Mutational analysis of a nanobody designed against a transglutaminase-like protein

The target was a transglutaminase-like domain-containing protein from Campylobacterales.

Target sequence: MNQVRMDDYTKRLSFHLSKGCKKNELCEVQSFLDLVTNIPYKINESIARSSKHVIKQNYGDCDDKSNLLISLLKAKNYEAYFVLVPKHIFVIVHLKNKLKNKKALYVNKKAFYILESTATNSKIGFRFKYNFDEIEAIIDPFKNKKLLIKSLEYK

Starting nanobody, numbered sequentially along the chain: QVQLVESGGGLVQAGGSLRLSCAASGAFSSLVAVTWFRQAPGKEREFVAAVRFKSRRITYLPSVKGRFTISRDNAKNTVYLQMSSLKPEDTAVYYCGGNKVVFTRESEDINYWGQGTQVTVSS

This is the structural model for those sequences.
């Protein structure tokens, strides 16, 4: 089985970062993104290796930051996926509340916001800058499953 | 609805060339990609080449890269597969497939199929 499994360290880290957010999803997700963009590379590499192993086996290489980010989100039961495009992988996350002044990628009519872990000062709702035909897969690496895409919009 | 019709198949000697056509009727401009597959007797459909319309990205099966060229003619609603340096192992029924939402290399995810055209390469 090539499924990624959540470890206890990642669960505790996700809980710690969520502390004080009072279940505010924007606070939590931005905290995960801030950690991932600023944590030193060697520490991120150690935390993210199990997720990276499964992704590398099935869908090519991805950066350690994206692996850690999706692990932190999944530990708090956020619905999140990898999006594969030529030479890049990024994370999308569903939020119950729409972000003001941010577009969402609607996958099968459900809104997802882009999280770009490789950008400096990255904020939730990073701009989608690809054509839809450049999306090669949308993946849940913890289920080793490609999402069936019936519709896409960016609005 | 889109209907796809392949043509241009036939018998050719090894080292020869053929040009396949995938002509679309209906809403050709609504497709995001056209993909060529092939199926040899007793085998599953195999991805051969694709063109993504908006991004203009072209993808080839490694064993045909450099020998096959995919192109499109929007005025004729047609996608072509120019096949050169043909080998006996290229013998198959060639199918074009079309997709409306996302690109795929997986035959089970193709929205619209043509009926196929036979290509036979003699040694």
């Amino acid at each position: 089985m090539n499924q990624v499994r959540m470890d206890d360290y990642t669960k505790r880290l996700s809980f710690h970062l969520s502390k004080g957010c009072k279940k505010n999803e924007l606070c939590e997700v931005q905290s995960f993104l801030d950690l991932v963009t600023n944590i030193p590379y060697k520490i991120n590499e150690s935390i993210a290796r199990s997720s990276k192993h499964v992704i590398k086996q099935n869908y090519g290489d991805c950066d350690d930051k994206s692996n850690l980010l999706i692990s932190l989100l999944k530990a708090k039961n956020y619905e999140a996926y990898f999006v594969l495009v030529p030479k890049h992988i990024f994370v999308i996350v569903h939020l119950k509340n729409k972000l003001k002044n941010k577009k969402a990628l609607y996958v099968n009519k459900k809104a997802f916001y882009i999280l770009e872990s490789t950008a400096t000062n990255s904020k939730i709702g990073f701009r989608f800058k690809y054509n839809f035909d450049e999306i090669e897969a949308i993946i849940d690496p913890f289920k080793n499953k490609k999402l069936l895409i019936k519709s896409l919009e960016y609005k | 609805q889109v209907q796809l019709v392949e043509s241009g198949g036939g018998l050719v000697q090894a080292g020869g060339s053929l040009r396949l056509s995938c002509a679309a009727s209906g809403a050709f401009s609504s497709l995001v990609a056209v993909t060529w597959f092939r199926q040899a007797p007793g085998k599953e459909r195999e991805f051969v080449a694709a063109v993504r319309f908006k991004s203009r990205r072209i993808t080839y099966l490694p064993s045909v890269k450099g020998r096959f060229t995919i192109s499109r003619d929007n005025a004729k609603n047609t996608v072509y597969l120019q096949m050169s340096s043909l080998k006996p192992e290229d013998t198959a029924v060639y199918y074009c497939g079309g997709n409306k939402v996302v690109f795929t290399r997986e035959s089970e995810d193709i929205n619209y199929w043509g009926q196929g055209t036979q290509v036979t390469v003699s040694s």

Binding was never measured, and all structures and effects described here came from a predictive model.

The first mutant, K54Q+S55P, altered the nanobody's CDR2. K54 had rested against target N131, and S55 against target E134. Both had hydrogen-bonded to target D133 through their backbones, and S55 had made a further hydrogen bond to it. The bottom line was much poorer predicted binding than the starting design, and no reliable complex emerged. Proline lacks both a hydroxyl and a backbone NH, so it may have dismantled the bonding around D133.

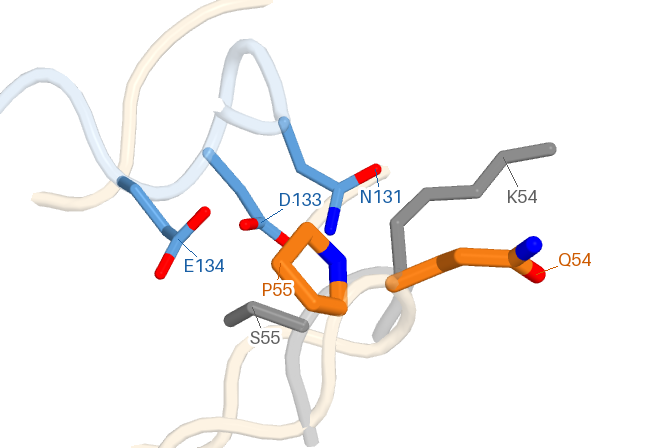
K54Q+S55P overlaid on the starting pose near target N131, D133 and E134, with old side chains gray, new ones orange and target residues blue. In every panel, a dashed line is a polar contact in that particular model; the discussion ignores those that don't recur across predictions.

R52L+F53N+D109Q reached into both CDR2 and CDR3. R52 had formed a salt bridge with target E136 and a hydrogen bond to the D133 backbone, F53 had bonded to D133 through its own backbone, and D109 had paired with target K146. Modelled binding was severely impaired, with no dependable pose. Removing charged partners for both E136 and K146 was a plausible cause.

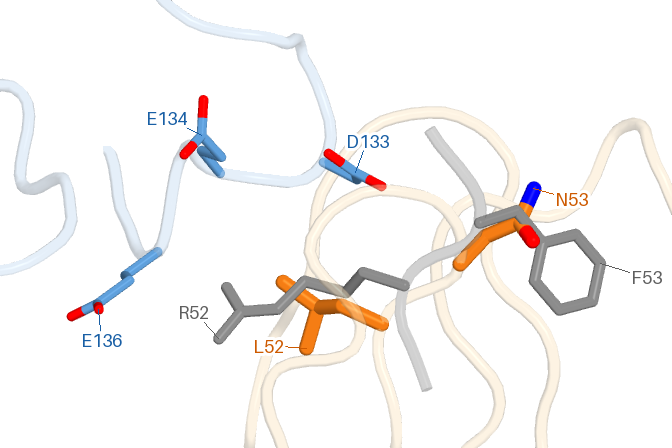
R52L+F53N beside target D133, E134 and E136.

K54D+V101Y+S107P changed K54 again, along with two CDR3 residues: V101, which lay against target K150, S151 and L152, and S107, which had no lasting contact. The predicted effect was far weaker binding, and the model could not place the nanobody with confidence. Aspartate may have been repelled near D133, although the bulky tyrosine or a proline-stiffened loop could also have been responsible.

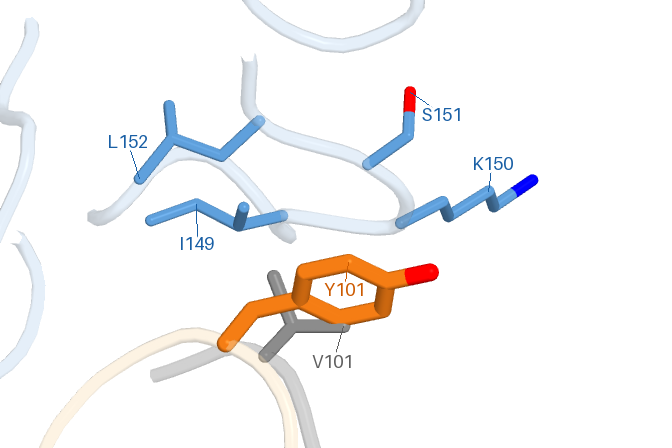
V101Y beside target I149, K150, S151 and L152.

R52Y+S55A+R57N replaced R52 and S55 together with CDR2 residue R57, which had touched target P86 and formed a salt bridge with E134. The prediction came down to much poorer binding, without a trustworthy pose. Losing two positive charges and a hydroxyl probably left CDR2 ill matched to the target's acidic D133, E134 and E136.

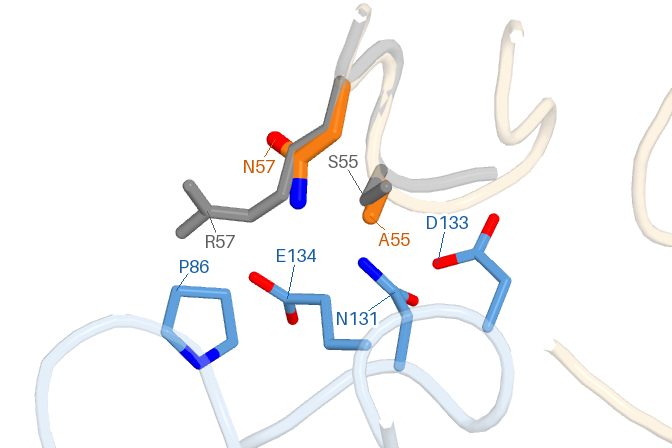
S55A+R57N superimposed on the starting pose near target P86, N131, D133 and E134.

V32I+V102I+T104S made three conservative changes. V32 in CDR1 had leaned on target D133, V102 in CDR3 had touched I149, and T104 had no consistent partner. Predicted binding improved, and this mutant became the current lead. I32 stayed against D133, S104 only grazed K146, and I102 now reached target I135 and L152 as well as I149. Its extra carbon may have filled this hydrophobic patch better, though no mutation was tested alone.

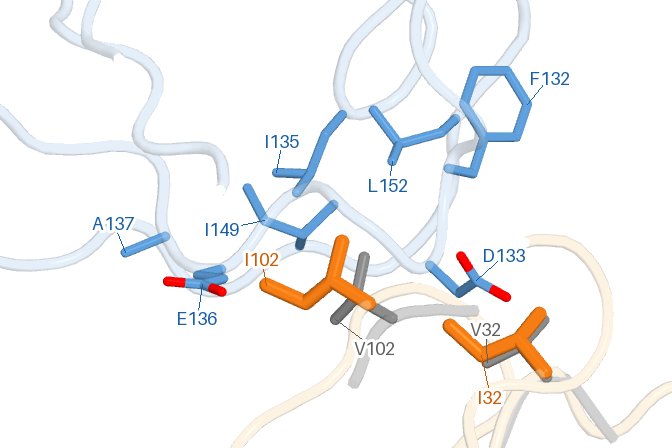
V32I+V102I among target F132, D133, I135, I149 and L152.

I58L+V101L+I102T was built on that lead, in which I58 of CDR2 had no steady contact, V101 lay along target residues I149 to L152, and I102 met I135, I149 and L152. Binding was expected to be neither appreciably stronger nor weaker, so the mutations were not kept. L58 still lacked a partner, L101 touched only I149 and K150, and T102 retained I135 and I149. The patch apparently tolerated a small, branched, partly polar residue at 102, at least in this combination.

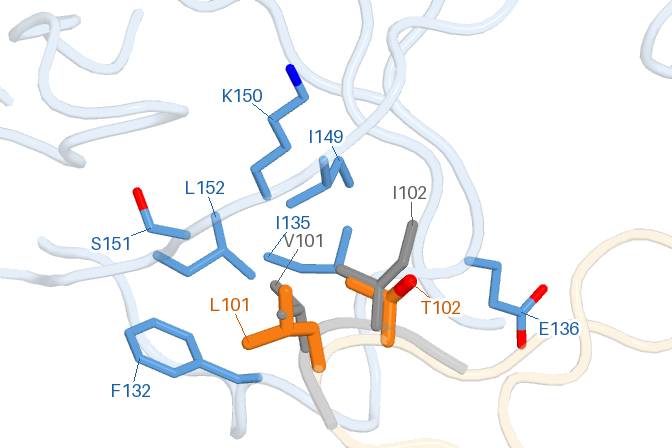
V101L+I102T near target I135, I149, K150, S151 and L152.

N99L+V101L paired the same replacement of V101 with a mutation at N99, a CDR3 residue without stable target contacts. The net result was better predicted binding, and the mutant became the current lead, carrying forward I32, I102 and S104. L99 gained no steady contact, while L101 settled against target I149 and K150 and gave up S151 and L152. The contacts did not explain the gain. Because V101L had also appeared in a neutral mutant, L99 may have helped by shaping the loop, but this remained unresolved.

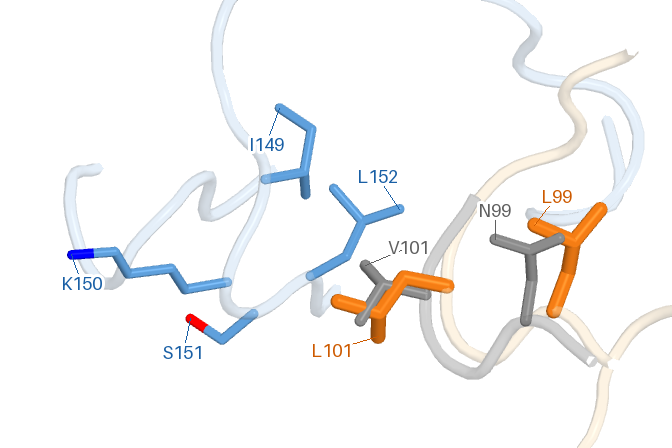
N99L+V101L with target I149, K150, S151 and L152.

S55I+I102V replaced the serine bonded to target D133 and shortened I102, which in the current lead touched I135 and I149. Computed binding was heavily impaired, and no convincing complex formed. Since the starting design had accommodated V102, suspicion fell mainly on I55, a larger, nonpolar side chain with no hydroxyl to offer the aspartate.

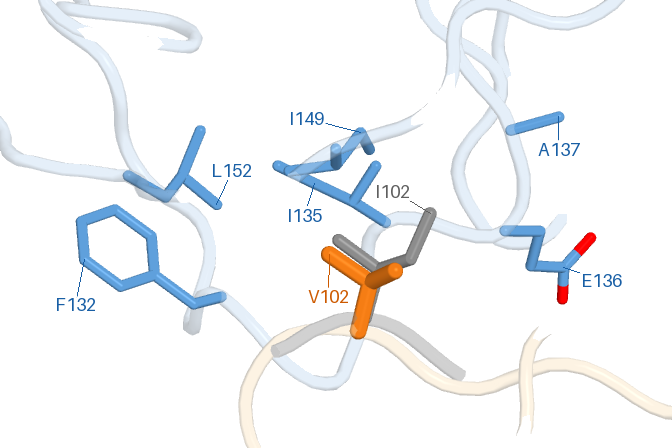
I102V beside target F132, I135, A137, I149 and L152.

I32K+S55N+R57W altered two residues that contacted target D133 and the arginine that paired with E134. The modelled effect was far weaker binding, with the pose left uncertain. Tryptophan could not reproduce the salt bridge and asparagine may not have fitted the serine's place, while any attraction between K32 and D133 was apparently insufficient to compensate.

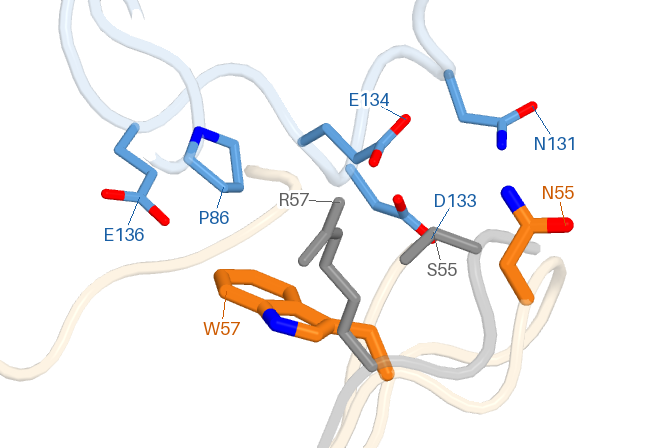
S55N+R57W laid over the lead's pose near target P86, D133, E134 and E136.

R52H+S55N+L101R changed the partner of target E136, the serine at D133 and the leucine against I149 and K150. The overall prediction was much poorer binding, and the nanobody found no well-defined position. Histidine, shorter than arginine and mostly uncharged, probably served E136 poorly, and R101 may have brought an unwelcome positive charge next to K150.

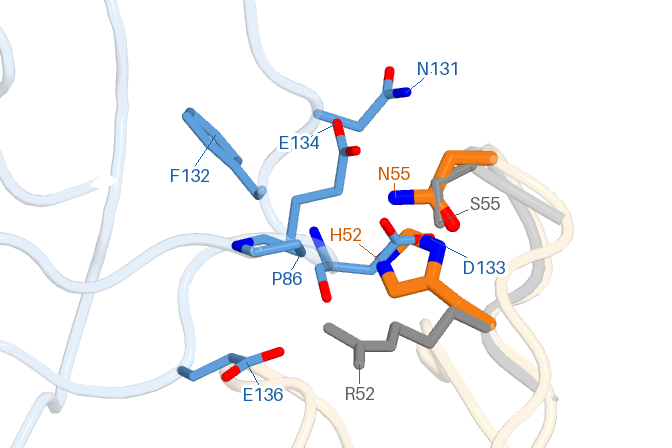
R52H+S55N overlaid on the lead's pose near target N131, D133, E134 and E136.

I32Y+F53N+L101I touched all three loops. I32 had rested on target D133, F53 had bonded to it through the backbone, and L101 had met I149 and K150. Binding in the model was greatly impaired, with no credible pose. Tyrosine may have crowded D133, or the F53 ring may have been needed to support CDR2, but the mutations could not be separated.

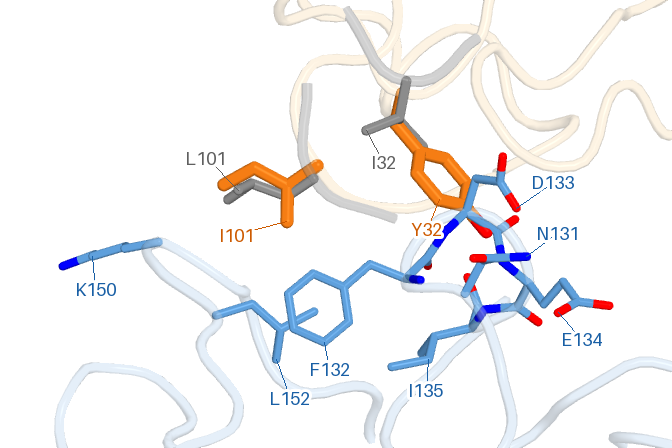
I32Y+L101I superimposed on the lead's pose near target D133, E134, K150 and L152.

R52M+L101V exchanged the arginine that engaged target D133 and E136 for a long, neutral residue and restored valine at the position facing I149 and K150. Binding was predicted to become far weaker, although a pose was still obtained. V101 touched I149, S151 and L152. M52 remained against D133 but lost both the hydrogen bond and the salt bridge, and the unmutated R57 lost its hold on E134. As earlier leads had tolerated V101, the likelier cause was the loss of arginine's charged tip, which may also have helped seat the rest of CDR2.

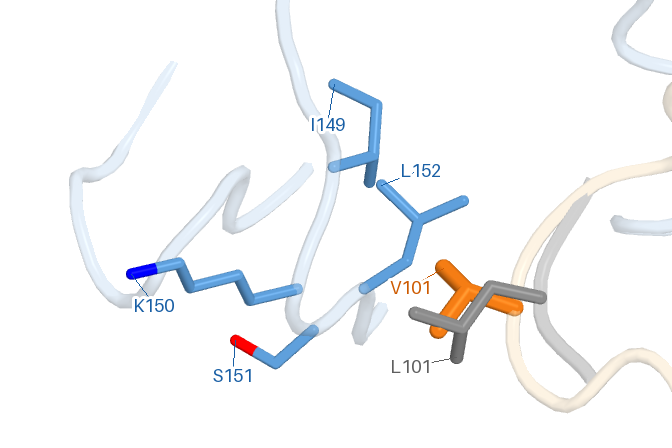
L101V beside target I149, K150, S151 and L152.

R52Y+L101F+D109G mutated the salt-bridge partners of target E136 and K146, as well as the leucine against I149 and K150. The bottom line was much poorer computed binding and no reliable placement. Neither ion pair could survive these substitutions, which offered an explanation whether or not phenylalanine fitted at 101.

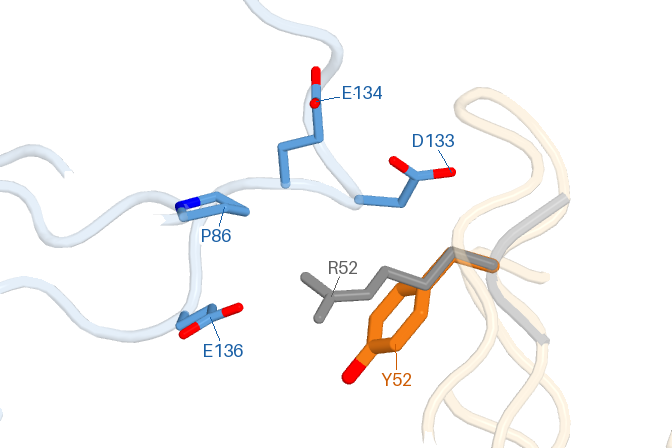
R52Y laid over the lead's pose near target P86, D133, E134 and E136.

R57H+I102Y+F103L altered R57 at target P86 and E134, I102 at I135 and I149, and F103 in CDR3. F103 had lain against E136 and shared a hydrogen bond with I135, backbone to backbone. Predicted binding was badly impaired, leaving no secure pose. Histidine probably could not sustain the salt bridge, and tyrosine may have overfilled the hydrophobic patch.

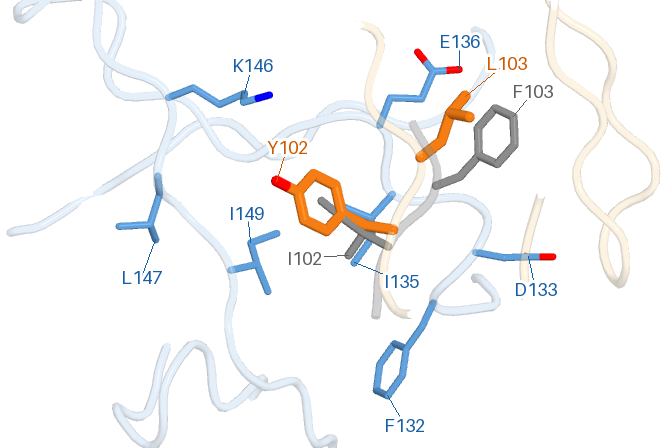
I102Y+F103L among target F132, I135, E136, K146 and I149.

F103Y+R105Y added a hydroxyl to the ring beside target E136 and replaced R105, a CDR3 residue with no persistent contact. The computed effect was far weaker binding, and the model again settled on no clear complex. The lead's contacts offered little explanation. The hydroxyl may not have fitted, or R105 may have contributed indirectly through loop shape or charge.

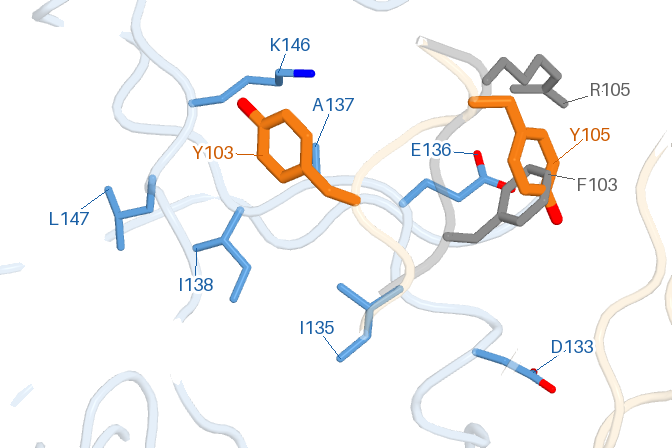
F103Y+R105Y near target I135, E136, A137, I138 and K146.

The best design overall was therefore the N99L+V101L mutant, which differed from the start by V32I+N99L+V101L+V102I+T104S. Its predicted binding was far better than that of the starting nanobody, and its interface was modelled with confidence.

Final sequence: QVQLVESGGGLVQAGGSLRLSCAASGAFSSLIAVTWFRQAPGKEREFVAAVRFKSRRITYLPSVKGRFTISRDNAKNTVYLQMSSLKPEDTAVYYCGGLKLIFSRESEDINYWGQGTQVTVSS

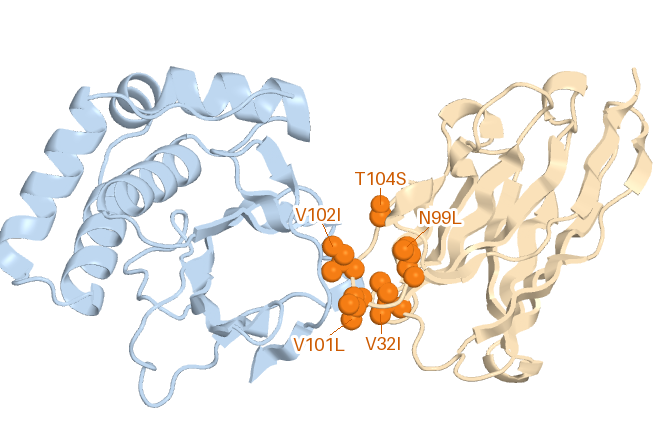
The final complex, with the target pale blue, the nanobody pale orange and the side chains that differ from the start as orange spheres.

Taken together, the predictions favored a binder that met the target's acidic stretch with positive charge and hydrogen bonds. This meant arginines at 52 and 57 for target E136 and E134, and a small serine at 55 for D133, supported by the backbones of F53 and K54 and an adjacent I32. In CDR3, they favored medium-sized aliphatic residues, with L101 against target I149 and K150 and I102 against I135 and I149. The best design also carried L99, whose role was unclear, and kept F103 at I135 and E136 and the acidic D109 opposite K146.

The predictions argued against replacing R52, S55 or R57, since every mutant that did so fared far worse. The same held for mutants with aromatic residues at 32, 101 or 102, or changes at 53, 54, 103 or 109. Because mutations always came in combination, these cautions were inferences, with the clearest support at R52 and S55. The modelled gains came from modest, mostly hydrophobic changes that left the polar contacts intact.